Fitting an antibody Fv to a DUF1844 domain-containing protein

This site on a DUF1844 domain-containing protein from a Desulfobacteraceae bacterium posed a mixed chemical problem. Its helices presented aromatic and aliphatic side chains right beside charged ones, next to a largely polar loop, so a binder had to cover a greasy patch without stranding the polar groups around it. All structures and binding effects described here were computed, and none was measured.

Target sequence: MKKDTDGRENGAAKETARPPLPEVNFSSFIFSLSSTALFHLGEIADPQTGEKKQDLPLAKHSIDTLGMLREKTKGNLSREEEKFLESILTELRLRYVKLTK

Starting Fv: VH: QVQLVQSGGGVVQPGRSLKLSCLASGYDFETYWTNWVKQRPGRGLEWIGRILPQSDKIHYNQDFKDRFTISRDKSKNTLYLQMNSLRPEDTAVYYCAREINFSLLDWGQGTLVTVSS VL: DIQMTQSPSTLSASVGDRVTITCKASENIGLLLSWYQQKPGKAPKLLIYGASILETGVPSRFSGSGSGTDFTLTISSLQPDDFATYYCGQTFDDSVTFGQGTKVEVK

Structure prediction before any mutation:
């Protein structure tokens, strides 16, 4: 693996053409987790395989993970982050209940 | 760097066919949906369809499914839009765009197709 | 298919104005809504994904809100670079559909 630092020698050839990593922030992380839950609810296709299938135990697990994050971050989120997480949980829980009735 | 380089456009007569190309580089071509989007002059964006190259799974807008075919060549990192029985209303700029985070982040430069007698 | 209805179709505004564009989905798409900006002769540019998450490099005067069926794009203080056409787009399930667009032009 080549090391790319100022003033340092790079070794063997690097893998070509990696796109820049996306910016890390709370909302993009939560959005990623919500997409996993939607996939397990059977609402959207898996972005990696294109397959669509329902797995309600895994959906519940994903939704509960988001619920846990809400509790652990209580008092530490910006107003926008808090509203976003609440919207995600409300939406996902509603969809889950509709599918398990 | 992510690039989508488009080619294959031009001026054609009604009733003819045309095949557009979208060459992908700078990322793992096979693992992302790539979309085709049409835009007529002075009009909005109209989705044609998308393909996931690793599975060859394709979704189409029903309005285009009868005349347009999406395909890919994995060995060339290239996506295709085959357009058959072209009509004047197919005159448009055609874009390919990589889907990430359920959105179209990386766009090709667009290819103009003009259908005119 | 999920229809996306934008309003208004055209909006005249001055630099410094607060601009609001709305988008309504014909069915519940959760948060799978994006906003795009397009200038003449150029490809669209992603501004916002996940209804409210700003794409890298997008100025903070842009914000998105909403969930389910009703969504809003807001430009808090319009700049000269913001005169453009804006589209919402959904990627829920097996289809992608766009609103018809909102042209923001100089008053």
């Amino acid at each position: 693996m080549k090391k790319d630092t100022d003033g340092r020698e790079n070794g063997a050839a690097k893998e070509t053409a990696r796109p820049p990593l996306p910016e890390v922030n709370f909302s993009s992380f939560i959005f990623s987790l919500s997409s996993t839950a939607l996939f397990h609810l059977g609402e959207i296709a898996d972005p990696q395989t294109g397959e669509k299938k329902q797995d309600l135990p895994l959906a519940k697990h994903s939704i509960d993970t988001l619920g846990m994050l809400r509790e652990k971050t209580k008092g530490n989120l910006s107003r926008e982050e808090e509203k976003f997480l609440e919207s995600i949980l409300t939406e996902l829980r509603l969809r889950y209940v509709k599918l398990t009735k | 760097q992510v690039q989508l380089v488009q080619s294959g456009g031009g001026v054609v007569q009604p009733g003819r066919s045309l095949k557009l190309s979208c060459l992908a580089s700078g990322y793992d071509f096979e693992t992302y949906w790539t979309n085709w989007v049409k835009q007529r002059p002075g009009r909005g964006l109209e989705w044609i369809g998308r393909i996931l190259p690793q599975s060859d799974k394709i979704h189409y807008n029903q309005d285009f499914k009868d005349r347009f075919t999406i395909s890919r060549d994995k060995s060339k990192n290239t996506l295709y839009l085959q357009m058959n029985s072209l009509r004047p209303e197919d005159t448009a700029v055609y874009y390919c765009a990589r889907e990430i985070n359920f959105s179209l982040l990386d766009w090709g430069q667009g290819t103009l197709v003009t259908v005119s007698s | 298919d999920i229809q996306m209805t934008q309003s208004p179709s055209t909006l005249s505004a001055s630099v410094g104005d607060r601009v609001t564009i709305t988008c309504k989905a014909s069915e519940n798409i959760g948060l799978l809504l994006s906003w795009y900006q397009q200038k003449p002769g150029k490809a669209p540019k992603l501004l916002i994904y996940g209804a409210s998450i700003l794409e890298t490099g997008v100025p903070s005067r842009f914000s998105g809100s909403g969930s389910g069926t009703d969504f809003t794009l807001t430009i808090s203080s319009l700049q000269p670079d913001d005169f453009a056409t804006y589209y919402c787009g959904q990627t829920f399930d097996d289809s992608v559909t766009f609103g018809q667009g909102t042209k923001v032009e100089v008053k």

Numbering is sequential along each chain, and binder residues carry a VH or VL label. Initially, VL Leu32, VL Tyr49, VL Ile53 and VH Phe102 surrounded target Phe31. VL Asn28 hydrogen-bonded to target Glu91 and Arg95, while CDR-H2 met the target loop from Gln48 to Gly50. Each step was compared with the reference, meaning the best design up to that point.

With VH K57Q and VL F92D in place, predicted binding fell sharply. VH Lys57 had rested on target Gly50, and VL Phe92 on target Glu43 and Arg95. The variant could not be placed reliably, but trading a ring for a carboxylate beside a glutamate plausibly cost packing and added repulsion.

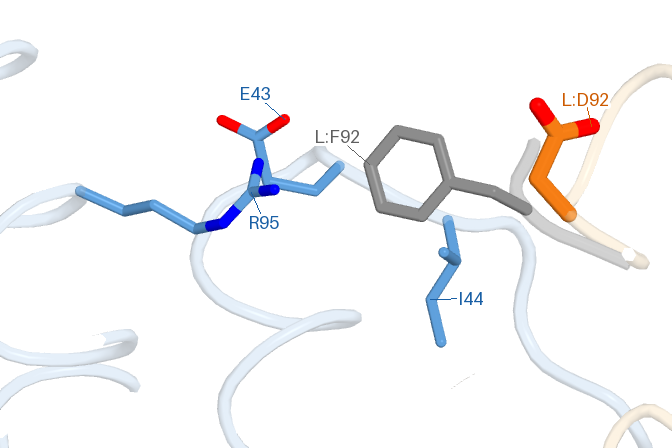
VL F92D overlaid on the earlier pose near target Glu43, Ile44 and Arg95, with the old side chain gray, the new one orange and target residues blue. Throughout, dashed lines are the polar contacts of just the one model drawn; only those that persist from model to model count as bonds in the text.

Per the modelling, VH T31W with VL I53L appeared to compromise binding severely. VH Thr31 had only grazed target Pro47 and Gln48, whereas VL Ile53 in CDR-L2 had nestled against target Ser27, Ser28, Phe31 and Phe84. No dependable pose emerged. Either leucine's different branching or the bulky indole could have been responsible.

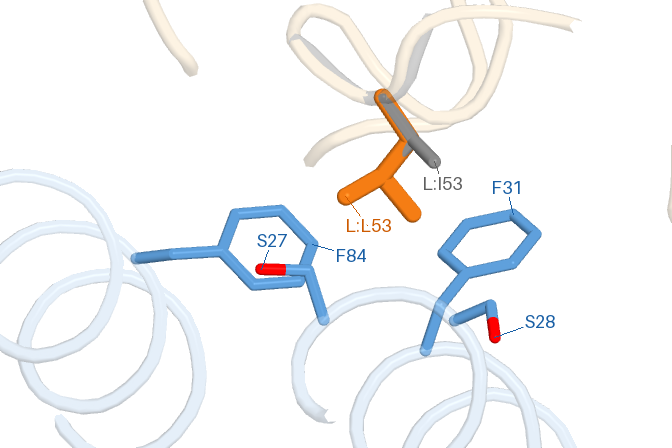
VL I53L overlaid on the earlier pose, with target Ser27, Ser28, Phe31 and Phe84.

For VL I29L plus VL G50V, affinity was estimated to be far lower than the reference's. VL Ile29 had brushed target Arg95, and VL Gly50 target Phe31 and Phe84. The new geometry was uncertain, though a glycine so near those rings may have marked a spot with little room for a side chain.

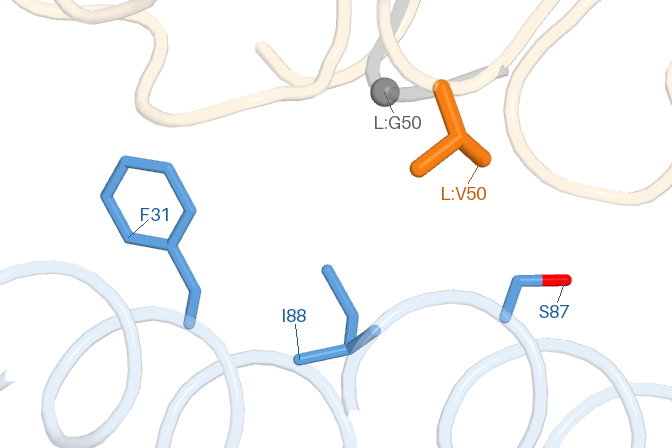
VL G50V with target Phe31, Ser87 and Ile88.

Versus the reference, the variant with VL I53N and VL D93E was predicted to be much the weaker binder. VL Asp93 had scarcely reached target Lys52, so the likelier culprit was the polar amide replacing isoleucine against target Phe31 and Phe84. Without a trustworthy pose, that remained an inference.

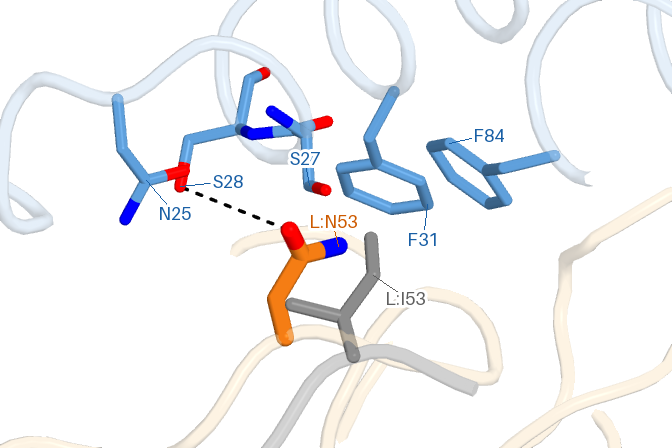
VL I53N with target Ser27, Ser28, Phe31 and Phe84.

The complex bearing VL F92W and VL D93E was modelled as looser than the reference complex. In CDR-L3, the tryptophan kept the old contacts with target Glu43 and Arg95 and added Leu38 and Ile44, while VL Glu93 formed a salt bridge with target Lys52. These apparent gains did not explain the decline.

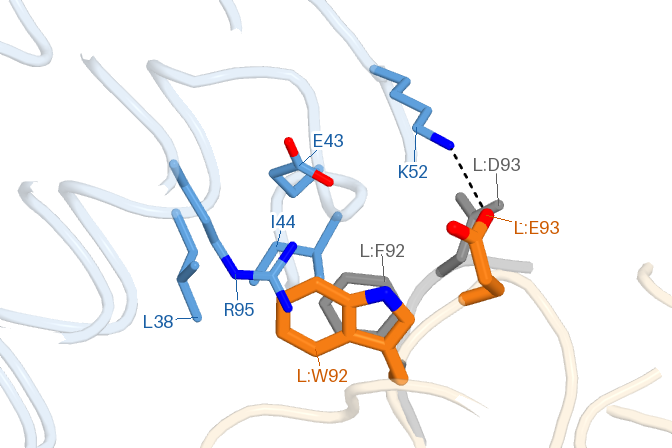
VL F92W and VL D93E with target Leu38, Glu43, Ile44, Lys52 and Arg95.

The computed affinity of VH L52R plus VL G50N, set against the reference, came out far behind. VH Leu52 had leaned on target Thr49, and arginine brought length and charge there. Asparagine, like valine earlier, may have crowded target Phe31 and Phe84, although no reliable structure was available to show it.

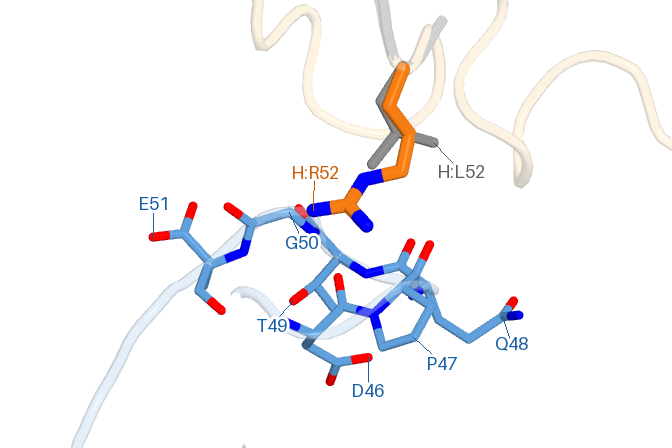
VH L52R overlaid on the earlier pose, with the target loop from Asp46 to Glu51.

With VH K57L and VL I53V in place, predicted binding dropped steeply. The first change removed a charge beside target Gly50, and the second trimmed a carbon from the side chain lying on target Phe31 and Phe84. The variant found no convincing pose, so at least one of these side chains seemed hard to replace.

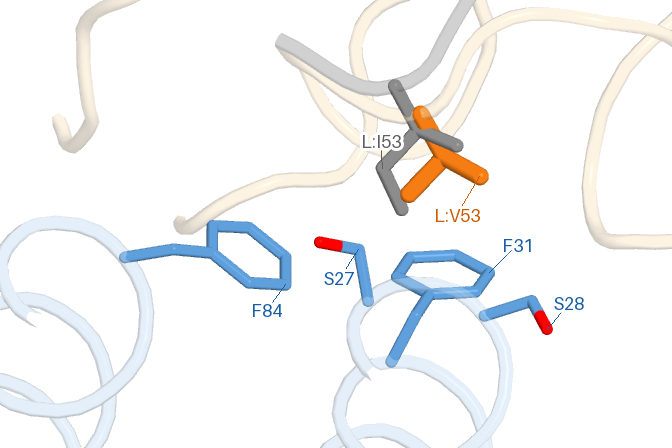
VL I53V with target Ser27, Ser28, Phe31 and Phe84.

In the calculations, VH Y27I with VL F92E appeared to weaken binding greatly. VH Tyr27 had only skimmed target Pro19. The new contacts were unresolved, but glutamate at VL position 92 echoed the earlier aspartate, suggesting that nearby target Arg95 could not compensate for a lost ring and an acid beside target Glu43.

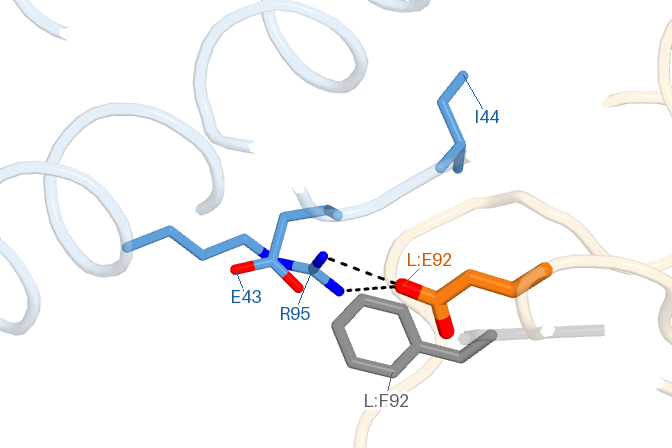
VL F92E with target Glu43, Ile44 and Arg95.

For VH F102V plus VL L31V, affinity was estimated to be higher than the reference's. VH Val102 in CDR-H3 kept target Phe31 but gave up Ser35 and Ile44. VL Val31 in CDR-L1 retained target Phe84 and Ile88 and picked up Phe31. The smaller side chains may have let the Fv settle more snugly around that ring, though neither change was tested alone. This variant became the reference.

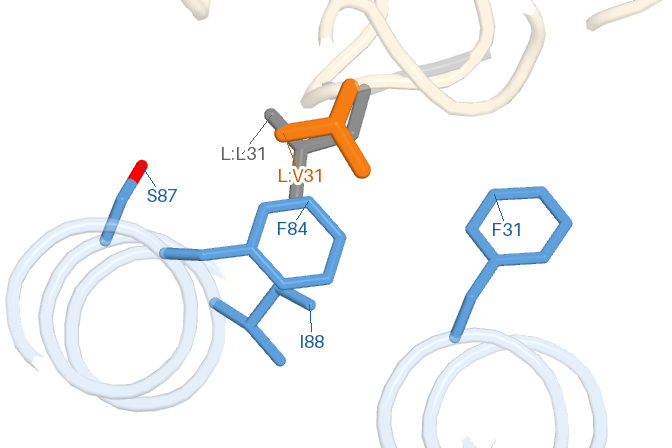
VL L31V with target Phe31, Phe84, Ser87 and Ile88.

Versus this new reference, the variant with VH K57I and VL G30F was expected to bind far more weakly. In the reference, VH Lys57 touched target Gly50 and formed a salt bridge with Glu51, while isoleucine held no lasting contact. VL Gly30 had lain near target Glu91 and Arg95, but the Fv now docked differently, with VL Phe30 on target Asn25 and Ser27. Losing the salt bridge, adding the ring, or both could have displaced it.

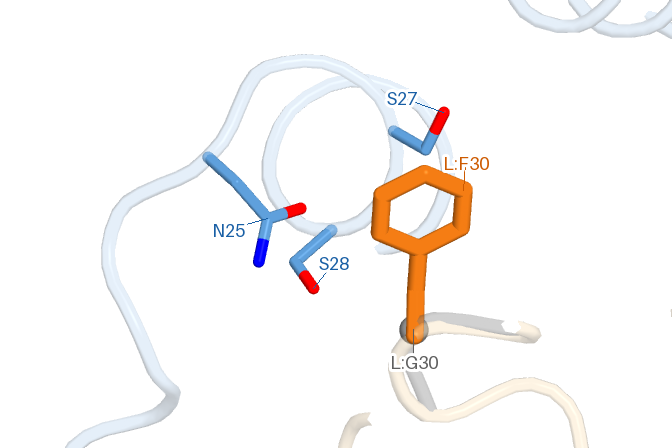
VL G30F with target Asn25, Ser27 and Ser28, the old binder overlaid on the new pose.

The complex bearing VH S55Y and VL F92W was predicted to be looser than the reference complex. VH Ser55 had hydrogen-bonded to the backbone of target Thr49, where tyrosine merely made packing contact. VL Trp92 gained target Leu38 but lost Ile44. The hydrogen bond from VH Gln54 to the target Gln48 backbone also disappeared, as did contacts of VH Val2 and VH Tyr27 with target Pro19. Extra bulk seemingly did not repay those losses.

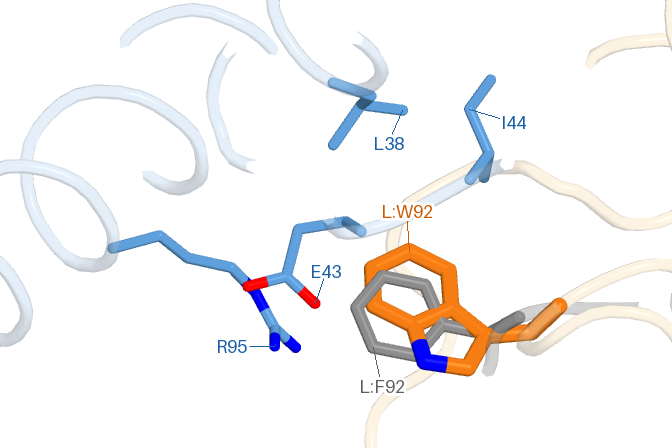
VL F92W with target Leu38, Glu43, Ile44 and Arg95.

Per the modelling, VL N28I with VL Y49T appeared to damage binding badly. VL Ile28 kept the backbone hydrogen bond to target Arg95 but could not replace the amide's bond to target Glu91. In the framework, VL Thr49 hardly reached target Phe31, which the tyrosine had covered, and VH Tyr27 left target Pro19. Both polar and aromatic losses probably contributed.

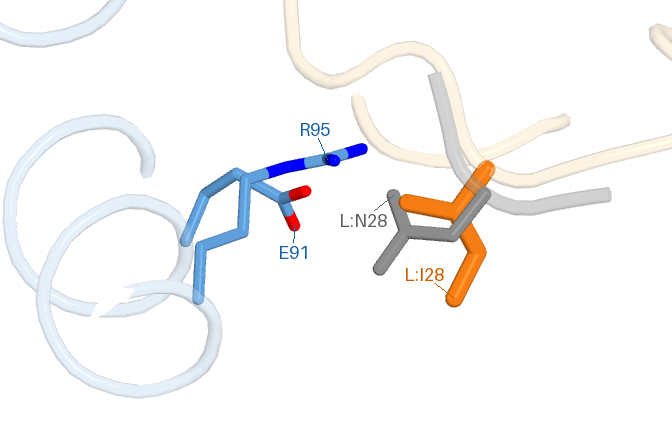
VL N28I with target Glu91 and Arg95.

With VH K57I and VH L104F in place, predicted binding fell. VH Ile57 still touched target Gly50, but the salt bridge to Glu51 was gone, and VL Phe92 slipped off target Ile44. VH position 104 made no stable target contact before or after. The missing charge was the simplest explanation, although an indirect effect through CDR-H3 remained possible.

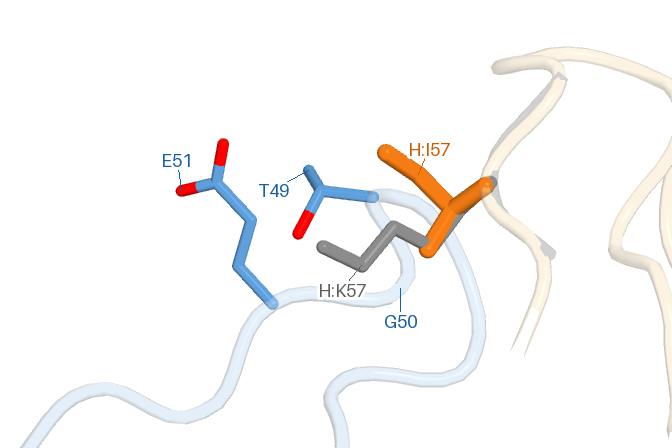
VH K57I with target Thr49, Gly50 and Glu51.

In the calculations, VH V102Y with VL G30F appeared to boost binding. Where glycine had offered almost nothing, VL Phe30 lay against target Ser34, Leu38, Ile88, Glu91 and Leu92, a largely nonpolar surface suited to a ring. VH Tyr102 kept target Phe31 and recovered Ser35 and Ile44. The pose shifted, taking VH Val2 and VH Tyr27 off target Pro19 and VH Trp33 off target Gly50, but the new packing presumably outweighed this. VL G30F had fared badly alongside VH K57I, so its value seemed to depend on its partner and the resulting pose. Both changes were carried forward into the reference.

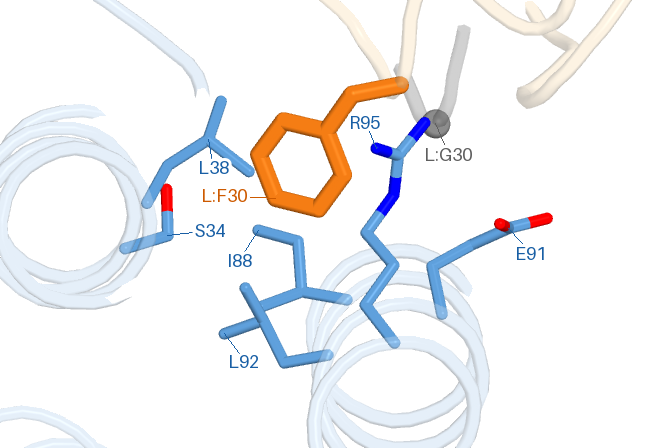
VL G30F with target Ser34, Leu38, Ile88, Glu91, Leu92 and Arg95.

For VL T56K plus VL F92Q, affinity was estimated to be lower than that of the updated reference. VL position 56 stayed at the fringe of target Glu23. VL Phe92 had pressed against target Leu38, Ile44 and Arg95, whereas glutamine only brushed Glu43 and Ile44. This suggested that losing the ring was costly even without introducing an acid.

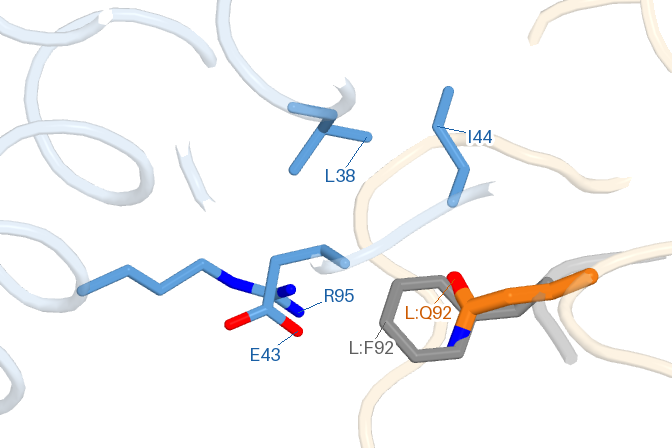
VL F92Q with target Leu38, Glu43, Ile44 and Arg95.

Versus the reference, the variant with VH Y32F and VL E55Q was predicted to be about an equally good binder. Neither position engaged the target consistently before or after, which probably explained why removing a hydroxyl and a charge mattered little. The step left the reference unchanged.

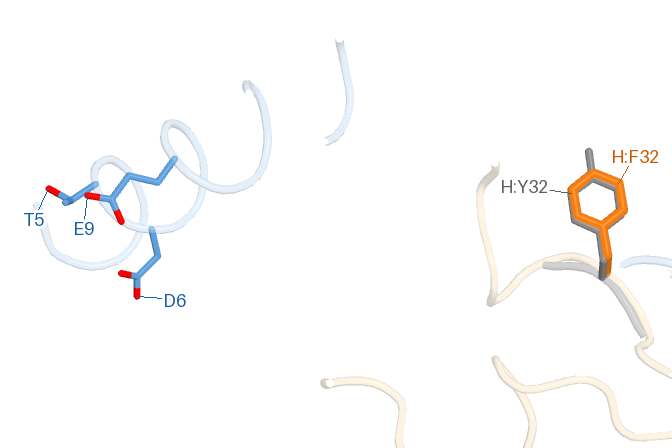
VH Y32F with target Thr5, Asp6 and Glu9.

The complex bearing VH Y27V and VH N101A was modelled as much looser than the reference complex. VH position 27 had no persistent target contact in either form. VH Asn101 had grazed target Phe31, and alanine grazed Phe31 and Leu38 in a different pose. Such light contacts did not account for the loss, so the original residues may have supported the shapes of their loops.

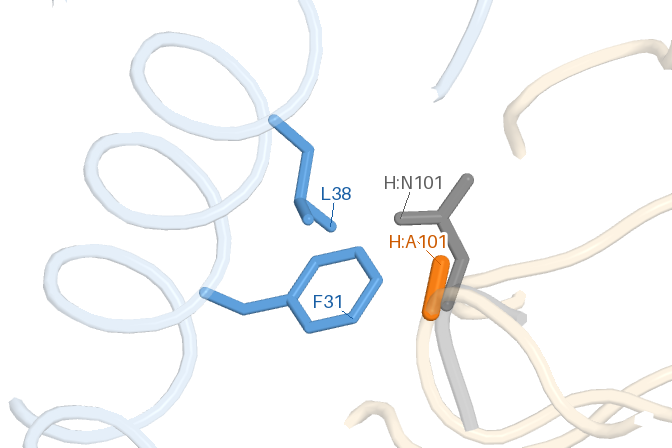
VH N101A with target Phe31 and Leu38, the old binder overlaid on the new pose.

The computed affinity of VH D28K plus VH Y102R, set against the reference, came out roughly even. VH position 28 still made no firm contact. VH Arg102 lost target Ser35 but kept Phe31 and Ile44, perhaps because its long side chain could stand in for a ring, and VH Trp33 regained target Gly50. Neither change was kept.

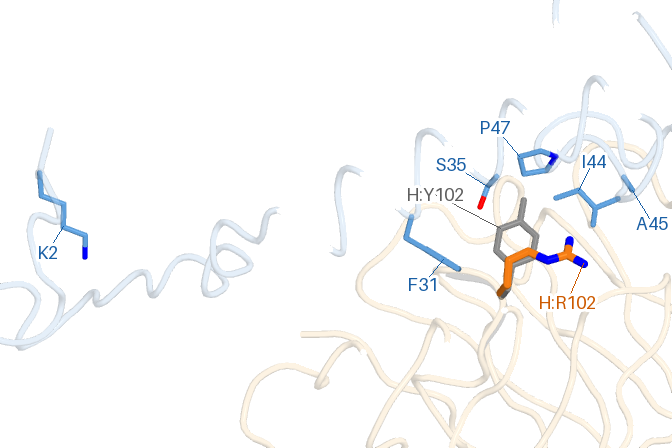
VH Y102R with target Phe31, Ser35, Ile44, Ala45 and Pro47.

The best design overall came from the step combining VH V102Y and VL G30F. It differed from the start by VH F102Y, VL G30F and VL L31V, and it was predicted to bind far better, through a confidently modelled interface.

Final Fv: VH: QVQLVQSGGGVVQPGRSLKLSCLASGYDFETYWTNWVKQRPGRGLEWIGRILPQSDKIHYNQDFKDRFTISRDKSKNTLYLQMNSLRPEDTAVYYCAREINYSLLDWGQGTLVTVSS VL: DIQMTQSPSTLSASVGDRVTITCKASENIFVLLSWYQQKPGKAPKLLIYGASILETGVPSRFSGSGSGTDFTLTISSLQPDDFATYYCGQTFDDSVTFGQGTKVEVK

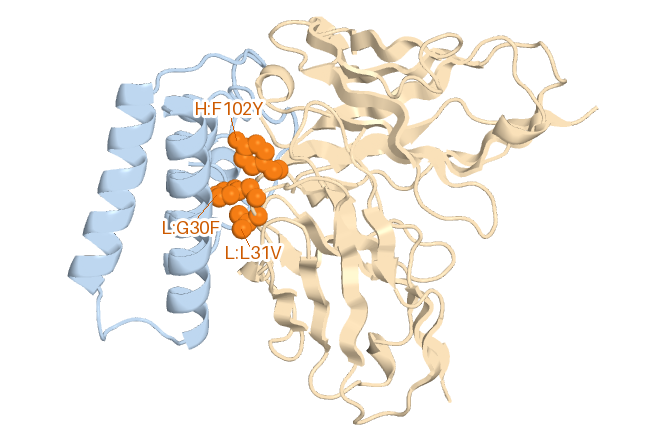
The whole final complex, with the target pale blue, the binder pale orange and the side chains that differ from the start as orange spheres.

The predictions favored close hydrophobic cover of the target's helices. Target Phe31 was the hub, surrounded by VL Val31, VL Leu32, VL Tyr49, VL Ile53 and VH Tyr102, while an aromatic ring at VL position 30 extended the cover to target Leu38, Ile88 and Leu92. Shape seemed to matter as much as greasiness: every variant replacing VL Ile53 or VL Phe92 fell behind, even with similar side chains. VH position 102 was more forgiving, accepting valine, an aromatic ring or arginine, each in contact with target Phe31.

Around that core, the predictions favored an amide at VL Asn28 for target Glu91 and Arg95, a positive charge at VH Lys57 for target Glu51, and VH Leu52 against target Thr49. They argued against acids or glutamine at VL position 92, side chains in place of VL Gly50, nonpolar replacements for the polar anchors, and assuming that a lightly engaged residue such as VH Asn101 was free to change. Since all changes came in pairs, these preferences for individual positions remained inferences.